# A two-helix minibinder against a Hit-like protein

The surface covered by the binder is a largely nonpolar, helical stretch of a Hit-like protein involved in cell-cycle regulation. Phenylalanines and leucines line it, while charged residues and nearby loops form its rim.

Target sequence: MAEKDEEPCIFCDIVAKRAHSYRVYEDDLSLCILDINPFSKGHCLVIPKRHVPWWHELTAEENASFFEVAGIVARKMMHSLQPDFVCMYARGRRIAHTHIFLVPTYRGDVLDRFFNALELFQEAPPELTALREMRSMEEVAELIRKA

Starting binder, a 94-residue minibinder: SEELRRILRRLKQLKEKLKKTVEEIFEELEDEMERHEKRKKKGGGSKKEREEDEREIQRLANIMEFAKELYDAAMEQLDADIEMVERMIEEEER

Structure prediction before any mutation:
Amino acid sequence: MAEKDEEPCIFCDIVAKRAHSYRVYEDDLSLCILDINPFSKGHCLVIPKRHVPWWHELTAEENASFFEVAGIVARKMMHSLQPDFVCMYARGRRIAHTHIFLVPTYRGDVLDRFFNALELFQEAPPELTALREMRSMEEVAELIRKA
Amino acid sequence: SEELRRILRRLKQLKEKLKKTVEEIFEELEDEMERHEKRKKKGGGSKKEREEDEREIQRLANIMEFAKELYDAAMEQLDADIEMVERMIEEEER
Repeated sequence: MAEKDEEPCIFCDIVAKRAHSYRVYEDDLSLCILDINPFSKGHCLVIPKRHVPWWHELTAEENASFFEVAGIVARKMMHSLQPDFVCMYARGRRIAHTHIFLVPTYRGDVLDRFFNALELFQEAPPELTALREMRSMEEVAELIRKA
Repeated sequence: SEELRRILRRLKQLKEKLKKTVEEIFEELEDEMERHEKRKKKGGGSKKEREEDEREIQRLANIMEFAKELYDAAMEQLDADIEMVERMIEEEER
């Protein structure tokens, strides 16, 4: 019986210092590193030290550490790199180890302009949800509340 | 009804505006990548300069791939919404 499943995970290797990284900040539970293929100058990844696929699976203590590290690094970015703001998002389905991007966003950056273009969804008629024969907004809110 | 036709008109206008704006951004990205490719090919530069151009080409390609995924998803949703409203109008006119 396999007592250890040593599946390859680049983030676990980075945490264990088996793979090279540019460490920016860490505490006992979380690590922040530079992304080596950044969207912008200073683009970082925040990762938990434990191998856990999704951030909703973090313990309360891990969640507190994880988002505190993100906040600390974002403040360091604002001070040192002086971007317009720091964008934060999590989308990486490719690697099953929780990570979030911290992306310093400079006015006029390509990614900034792209997200501004996507704001055109805010012009969509609000009645659209009802037209899709979807549950009412209140029903959806209740489903989430009772989960 | 008149409300459904207004909604349809708004959706079609939104789709065209989004398409035009995003395609202009993608064109600018492609032009910038092309400029770095030409610099890299021209040569005469140091190893450091060629590595910088390669990093920029990769950065812009990564941004393009990310943006295209989001754009494709947005357009799919708009198309589905337009088709839904068109069907509703057709059913009302029976």

Both binder helices lie against the target's helical segments, which run from Val110 to Arg132. The second also reaches the target's Asn37–Phe39 loop, Tyr89 and Arg91. All structures and changes in binding here are computed predictions, not measurements. Every swap is in the binder, and each round starts from the running best.

Round 1. I63F replaces a second-helix isoleucine that rests on target Phe39. In this variant, predicted recognition of the target improves over the starting design. The new ring keeps Phe39 and extends to target Val110, Leu111 and Phe114, probably filling nonpolar space that isoleucine could not span. Binder Glu65 also gains a salt bridge to target Arg94, though binder Phe66 gives up Leu111. I63F is carried forward.

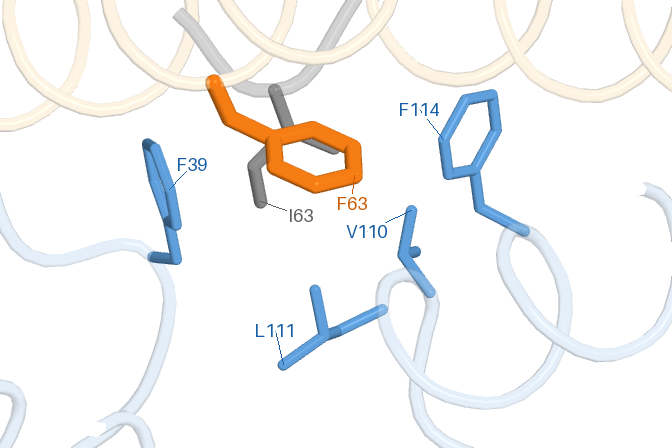
I63F beside target Phe39, Val110, Leu111 and Phe114, with the old side chain gray, the new one orange and target residues blue. In every panel, a dashed line is a polar contact in that particular model; only those that persist from model to model count as bonds in the text.

Round 2. E3K/L11Y alters the first helix, where Glu3 sits near the like charge of target Glu127 and Leu11 touches target Leu128. The pair seems, in the model, to hurt binding. Lys3 finds no lasting partner, and binder Arg6 loses its salt bridge to Glu127. Tyr11 adds target Pro125, but its ring may be too bulky here. Both swaps are dropped.

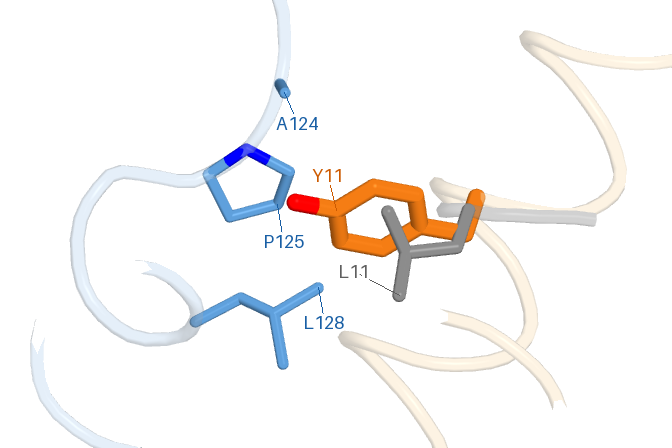
L11Y with target Ala124, Pro125 and Leu128.

Round 3. Q58I/F63L/L70H changes the second helix. Gln58 grazes target Asn37, Phe63 occupies the site from round 1, and Leu70 lies against target Phe114, Phe115 and Leu118. Here the swaps lower predicted binding. Ile58 settles against Asn37, Leu63 falls short of Phe114, and His70 trades Phe115 and Leu118 for target Arg91. Reduced nonpolar coverage is a plausible cause, though no single swap can be blamed. None is kept.

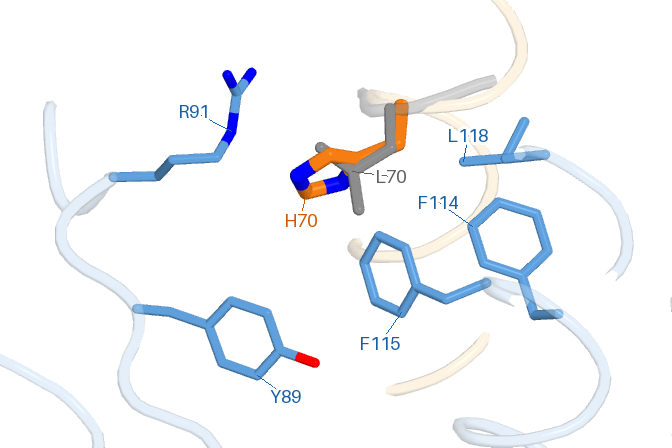
L70H with target Tyr89, Arg91, Phe114, Phe115 and Leu118.

Round 4. L4M/I25A/R59K spans both helices. Leu4 touches target Leu131, Ile25 meets target Arg113 and Phe114, and Arg59 lies along target Asn37 and Pro38. In this variant, predicted recognition is far poorer than in the running best. The model cannot place the binder reliably, so there are no new contacts to read. Shrinking Ile25 could leave a gap over Phe114, but the other swaps may contribute. All are discarded.

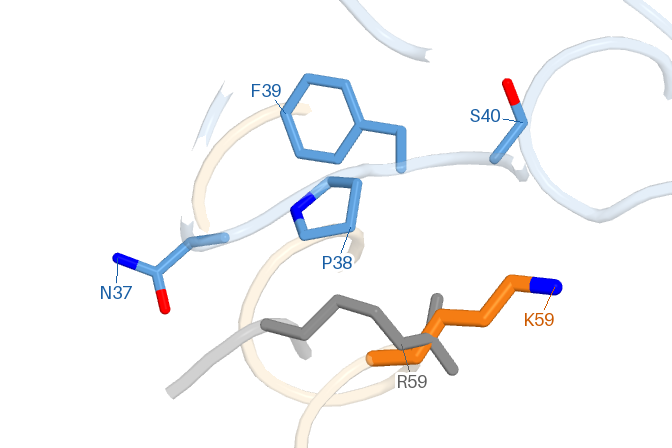
R59K with target Asn37, Pro38, Phe39 and Ser40.

Round 5. I25E/R55L/L78A replaces the same isoleucine, an arginine that brushes target Asn37, and a leucine resting on target Phe121. The computed result suggests that binding suffers badly, and no dependable arrangement emerges. A carboxylate beside Phe114 and a shortened side chain over Phe121 could each weaken the nonpolar seam. The running best stands.

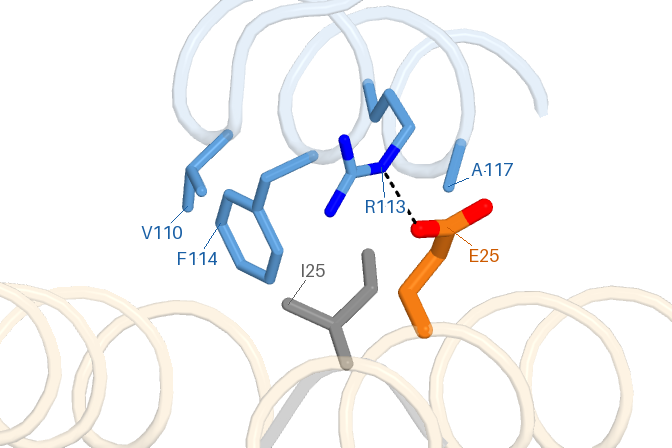
I25E with target Val110, Arg113, Phe114 and Ala117.

Round 6. F63H exchanges the ring that contacts target Phe39, Val110, Leu111 and Phe114. Here the swap lowers predicted binding sharply, leaving the binder's placement uncertain. Because it acts alone, the effect belongs to position 63. Histidine is smaller and more polar than phenylalanine, and these neighbors probably offer its nitrogens no hydrogen bonds to replace those with water. Phe63 stays.

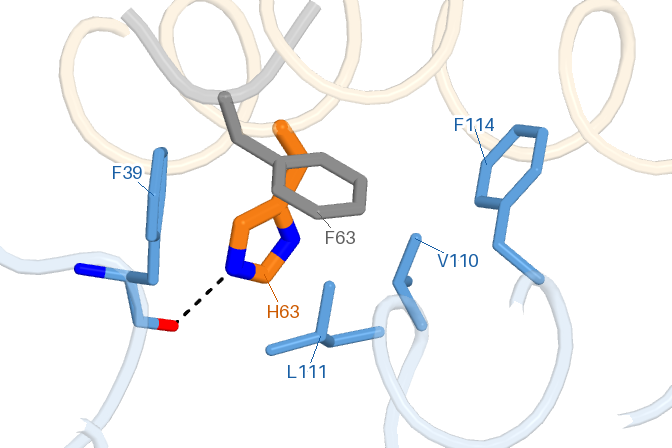
F63H with target Phe39, Val110, Leu111 and Phe114.

Round 7. L14I/Q58L/Y71M changes a leucine against target Ala124, along with residues that only skim target Asn37 and Phe114, respectively. Predicted recognition in this variant is poorer than in the running best. Ile14 retains Ala124, the other new side chains remain marginal, and binder Arg10 gains a salt bridge to target Glu123. These contacts do not explain the decline. The swaps are set aside.

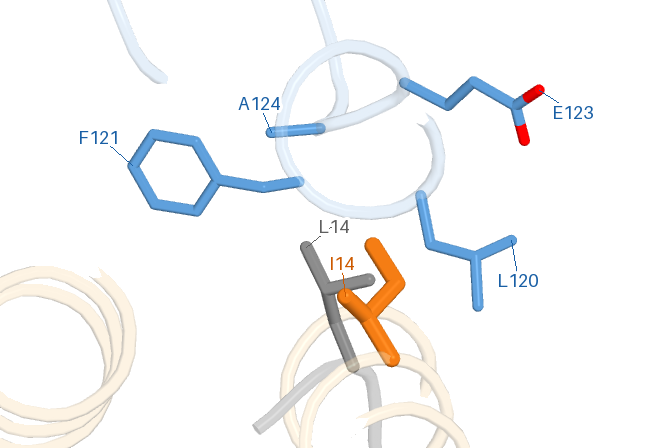
L14I with target Leu120, Phe121, Glu123 and Ala124.

Round 8. L18V/A67L/E69D involves both helices. Leu18 touches target Ala117 and Leu118, Ala67 touches target Phe114, and Glu69 pairs with target Arg91 and Arg93. Together the swaps appear to help modelled binding. Val18 shifts to target Leu120 and Phe121, and Asp69 preserves the salt bridges. Leu67 stays on Phe114, which binder Tyr71 now joins and binder Phe63 leaves. Redistributing bulk may seat the helices better, although the credit cannot be divided. All three are carried forward.

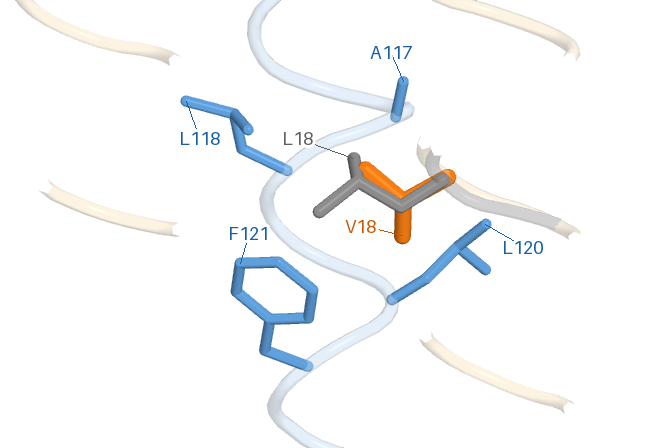
L18V with target Ala117, Leu118, Leu120 and Phe121.

Round 9. K17D/V18K/A74L replaces Lys17 on target Leu120, Val18 on target Leu120 and Phe121, and Ala74 on Phe121. Here predicted binding falls steeply. Asp17 makes no persistent contact, Lys18 keeps only Phe121, and Leu74 moves to target Leu118. Binder Ile7 and Leu14 also lose contacts. Charges placed close to this nonpolar patch may loosen the first helix, and the larger Leu74 may add crowding. None is retained.

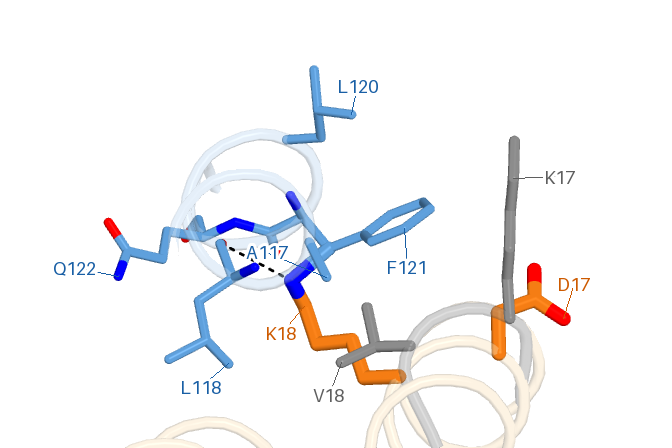
V18K and K17D with target Ala117, Leu118, Leu120, Phe121 and Gln122.

Round 10. K17R/E65Q/L67K changes Lys17 on target Leu120, Leu67 on target Phe114, and Glu65, which at this stage has no stable partner. In this variant, predicted recognition is much poorer than in the running best, and the model settles on no trustworthy complex. Burying a lysine's charge beside Phe114 is a likely cost, though it is not tested alone. The set is dropped.

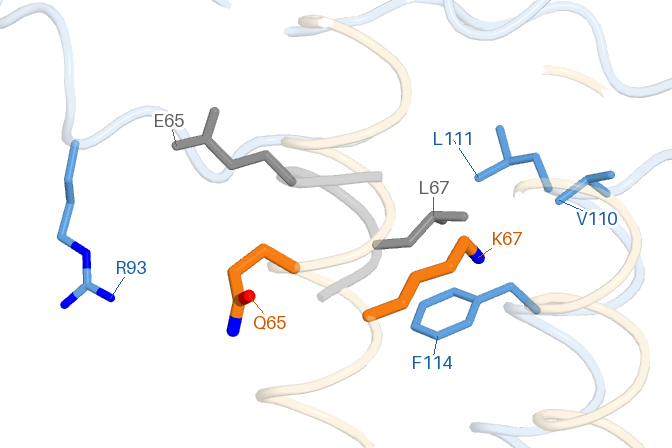
L67K and E65Q with target Arg93, Val110, Leu111 and Phe114.

Round 11. A74V enlarges a small second-helix residue that touches target Phe121. The swap seems to hurt computed binding. Val74 adds target Leu118 and binder Gln77 reaches Phe121, but binder Val18 loses that ring. With these neighbors, the extra bulk may displace an existing contact more than it fills empty space. Ala74 remains.

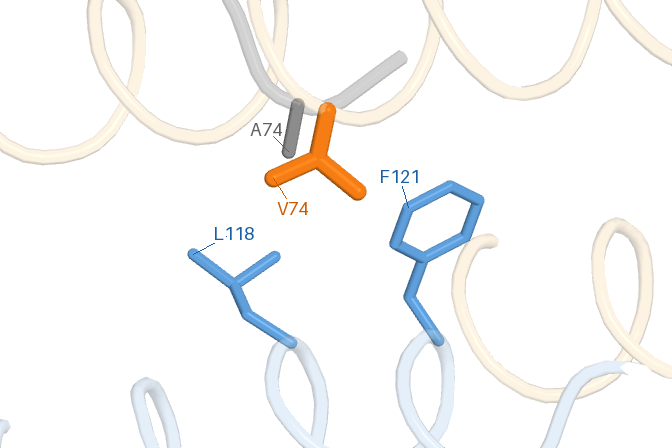
A74V with target Leu118 and Phe121.

Round 12. N62L/E76N changes Asn62, now in only glancing contact with target Asn37 and Phe39, and Glu76, which has no steady target partner. Here the pair raises predicted binding. Leu62 lies against Asn37, as binder Gln58 now does too, while Asn76 remains unengaged. A closer fit to the loop is a reasonable explanation, but an indirect effect of Asn76 cannot be excluded. Both are carried forward.

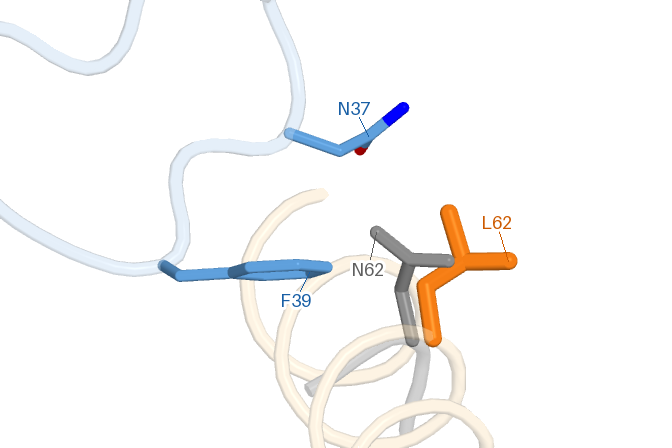
N62L with target Asn37 and Phe39.

Round 13. A74V is tried on the updated design, where Ala74 still touches target Phe121. Predicted recognition in this variant is poorer than in the running best. Valine again adds target Leu118, and binder Leu14 and Gln77 gain Phe121 while binder Val18 loses it. Added contacts evidently need not mean a better fit. The swap is not kept.

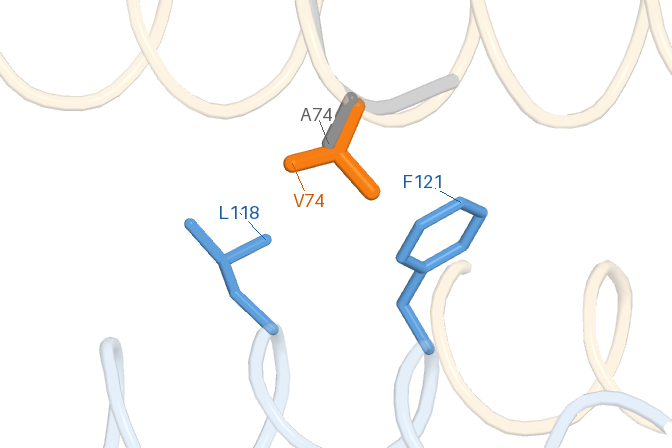
A74V with target Leu118 and Phe121.

Round 14. T21L/I25P/M84L replaces Thr21 on target Ala117, Ile25 on target Arg113 and Phe114, and Met84 on target Leu131 and Arg132. The model suggests that the combination hurts binding. Leu21 and Leu84 make only faint contact, and Pro25 keeps just Phe114, although binder Glu24 picks up a salt bridge to Arg113. Proline lacks a backbone amide hydrogen and may disturb the first helix. All three are discarded.

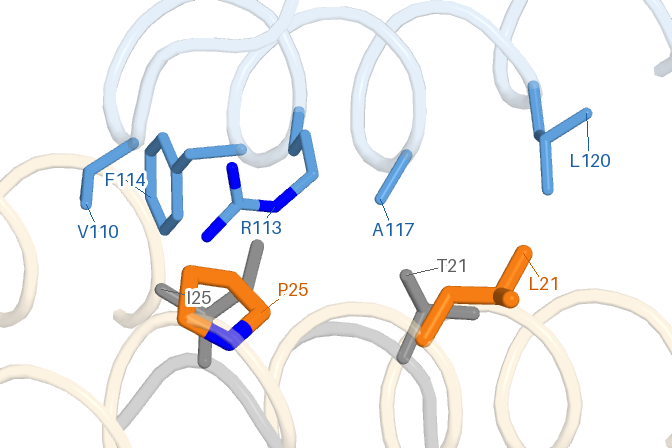
I25P and T21L with target Val110, Arg113, Phe114, Ala117 and Leu120.

Round 15. L11F/E65H changes Leu11, which touches target Leu128, and Glu65, now paired with target Arg94. Here the swaps lower predicted binding. Phe11 keeps Leu128 without gaining a partner, and His65 loses the salt bridge. That loss may matter, and, as in round 2, a ring may fit position 11 poorly. Neither is retained.

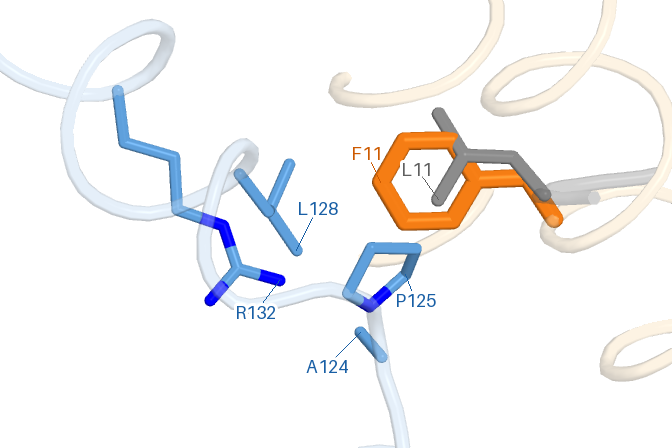
L11F with target Ala124, Pro125, Leu128 and Arg132.

Round 16. L70H/A74V/L78F alters successive turns of the second helix. Leu70 touches target Tyr89, Phe114 and Phe115, while Ala74 and Leu78 touch target Phe121. In this variant, predicted recognition improves over the running best. His70 keeps both phenylalanines, Val74 adds target Leu118, and Phe78 lies against Phe121. Binder Phe66 regains Phe115, and Gln77 again replaces Val18 on Phe121. Since A74V alone was unfavorable and L70H appeared in an unfavorable set, the new ring at 78 may drive the gain, or the three may fit only together. All are carried forward.

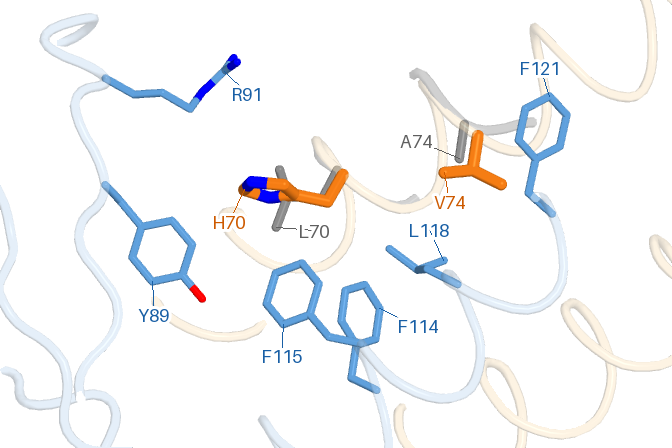
L70H and A74V with target Tyr89, Arg91, Phe114, Phe115, Leu118 and Phe121.

The best design overall is that of round 16, L18V/N62L/I63F/A67L/E69D/L70H/A74V/E76N/L78F. It has a confidently modelled interface and is predicted to bind far better than the start.

Final binder: SEELRRILRRLKQLKEKVKKTVEEIFEELEDEMERHEKRKKKGGGSKKEREEDEREIQRLALFMEFLKDHYDAVMNQFDADIEMVERMIEEEER

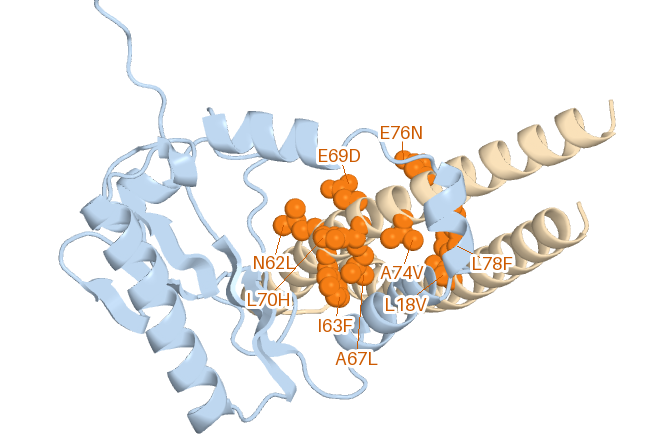
The final complex, with the target pale blue, the binder pale orange and side chains that differ from the start as orange spheres.

The predictions favor a continuous nonpolar seam against this target. The clearest preference is for phenylalanine at binder position 63, facing target Phe39, Val110 and Leu111. Around target Phe114, the best design places the aliphatic Val22, Ile25 and Leu67. Binder Val18 covers target Leu120, and binder His70, Val74 and Phe78, favored as a set, cover the stretch from Phe114 to Phe121. At the rim, it sets Leu62 against target Asn37, acidic residues at 65 and 69 against target Arg94, Arg91 and Arg93, and Glu28 and Asp81 against target Arg113 and Arg132.

The predictions disfavor histidine at binder position 63, and valine at 74 without accompanying changes. On weaker evidence from combined swaps, they also disfavor charges at 18, 25 or 67, alanine at 25 or 78, proline at 25 and aromatic rings at 11.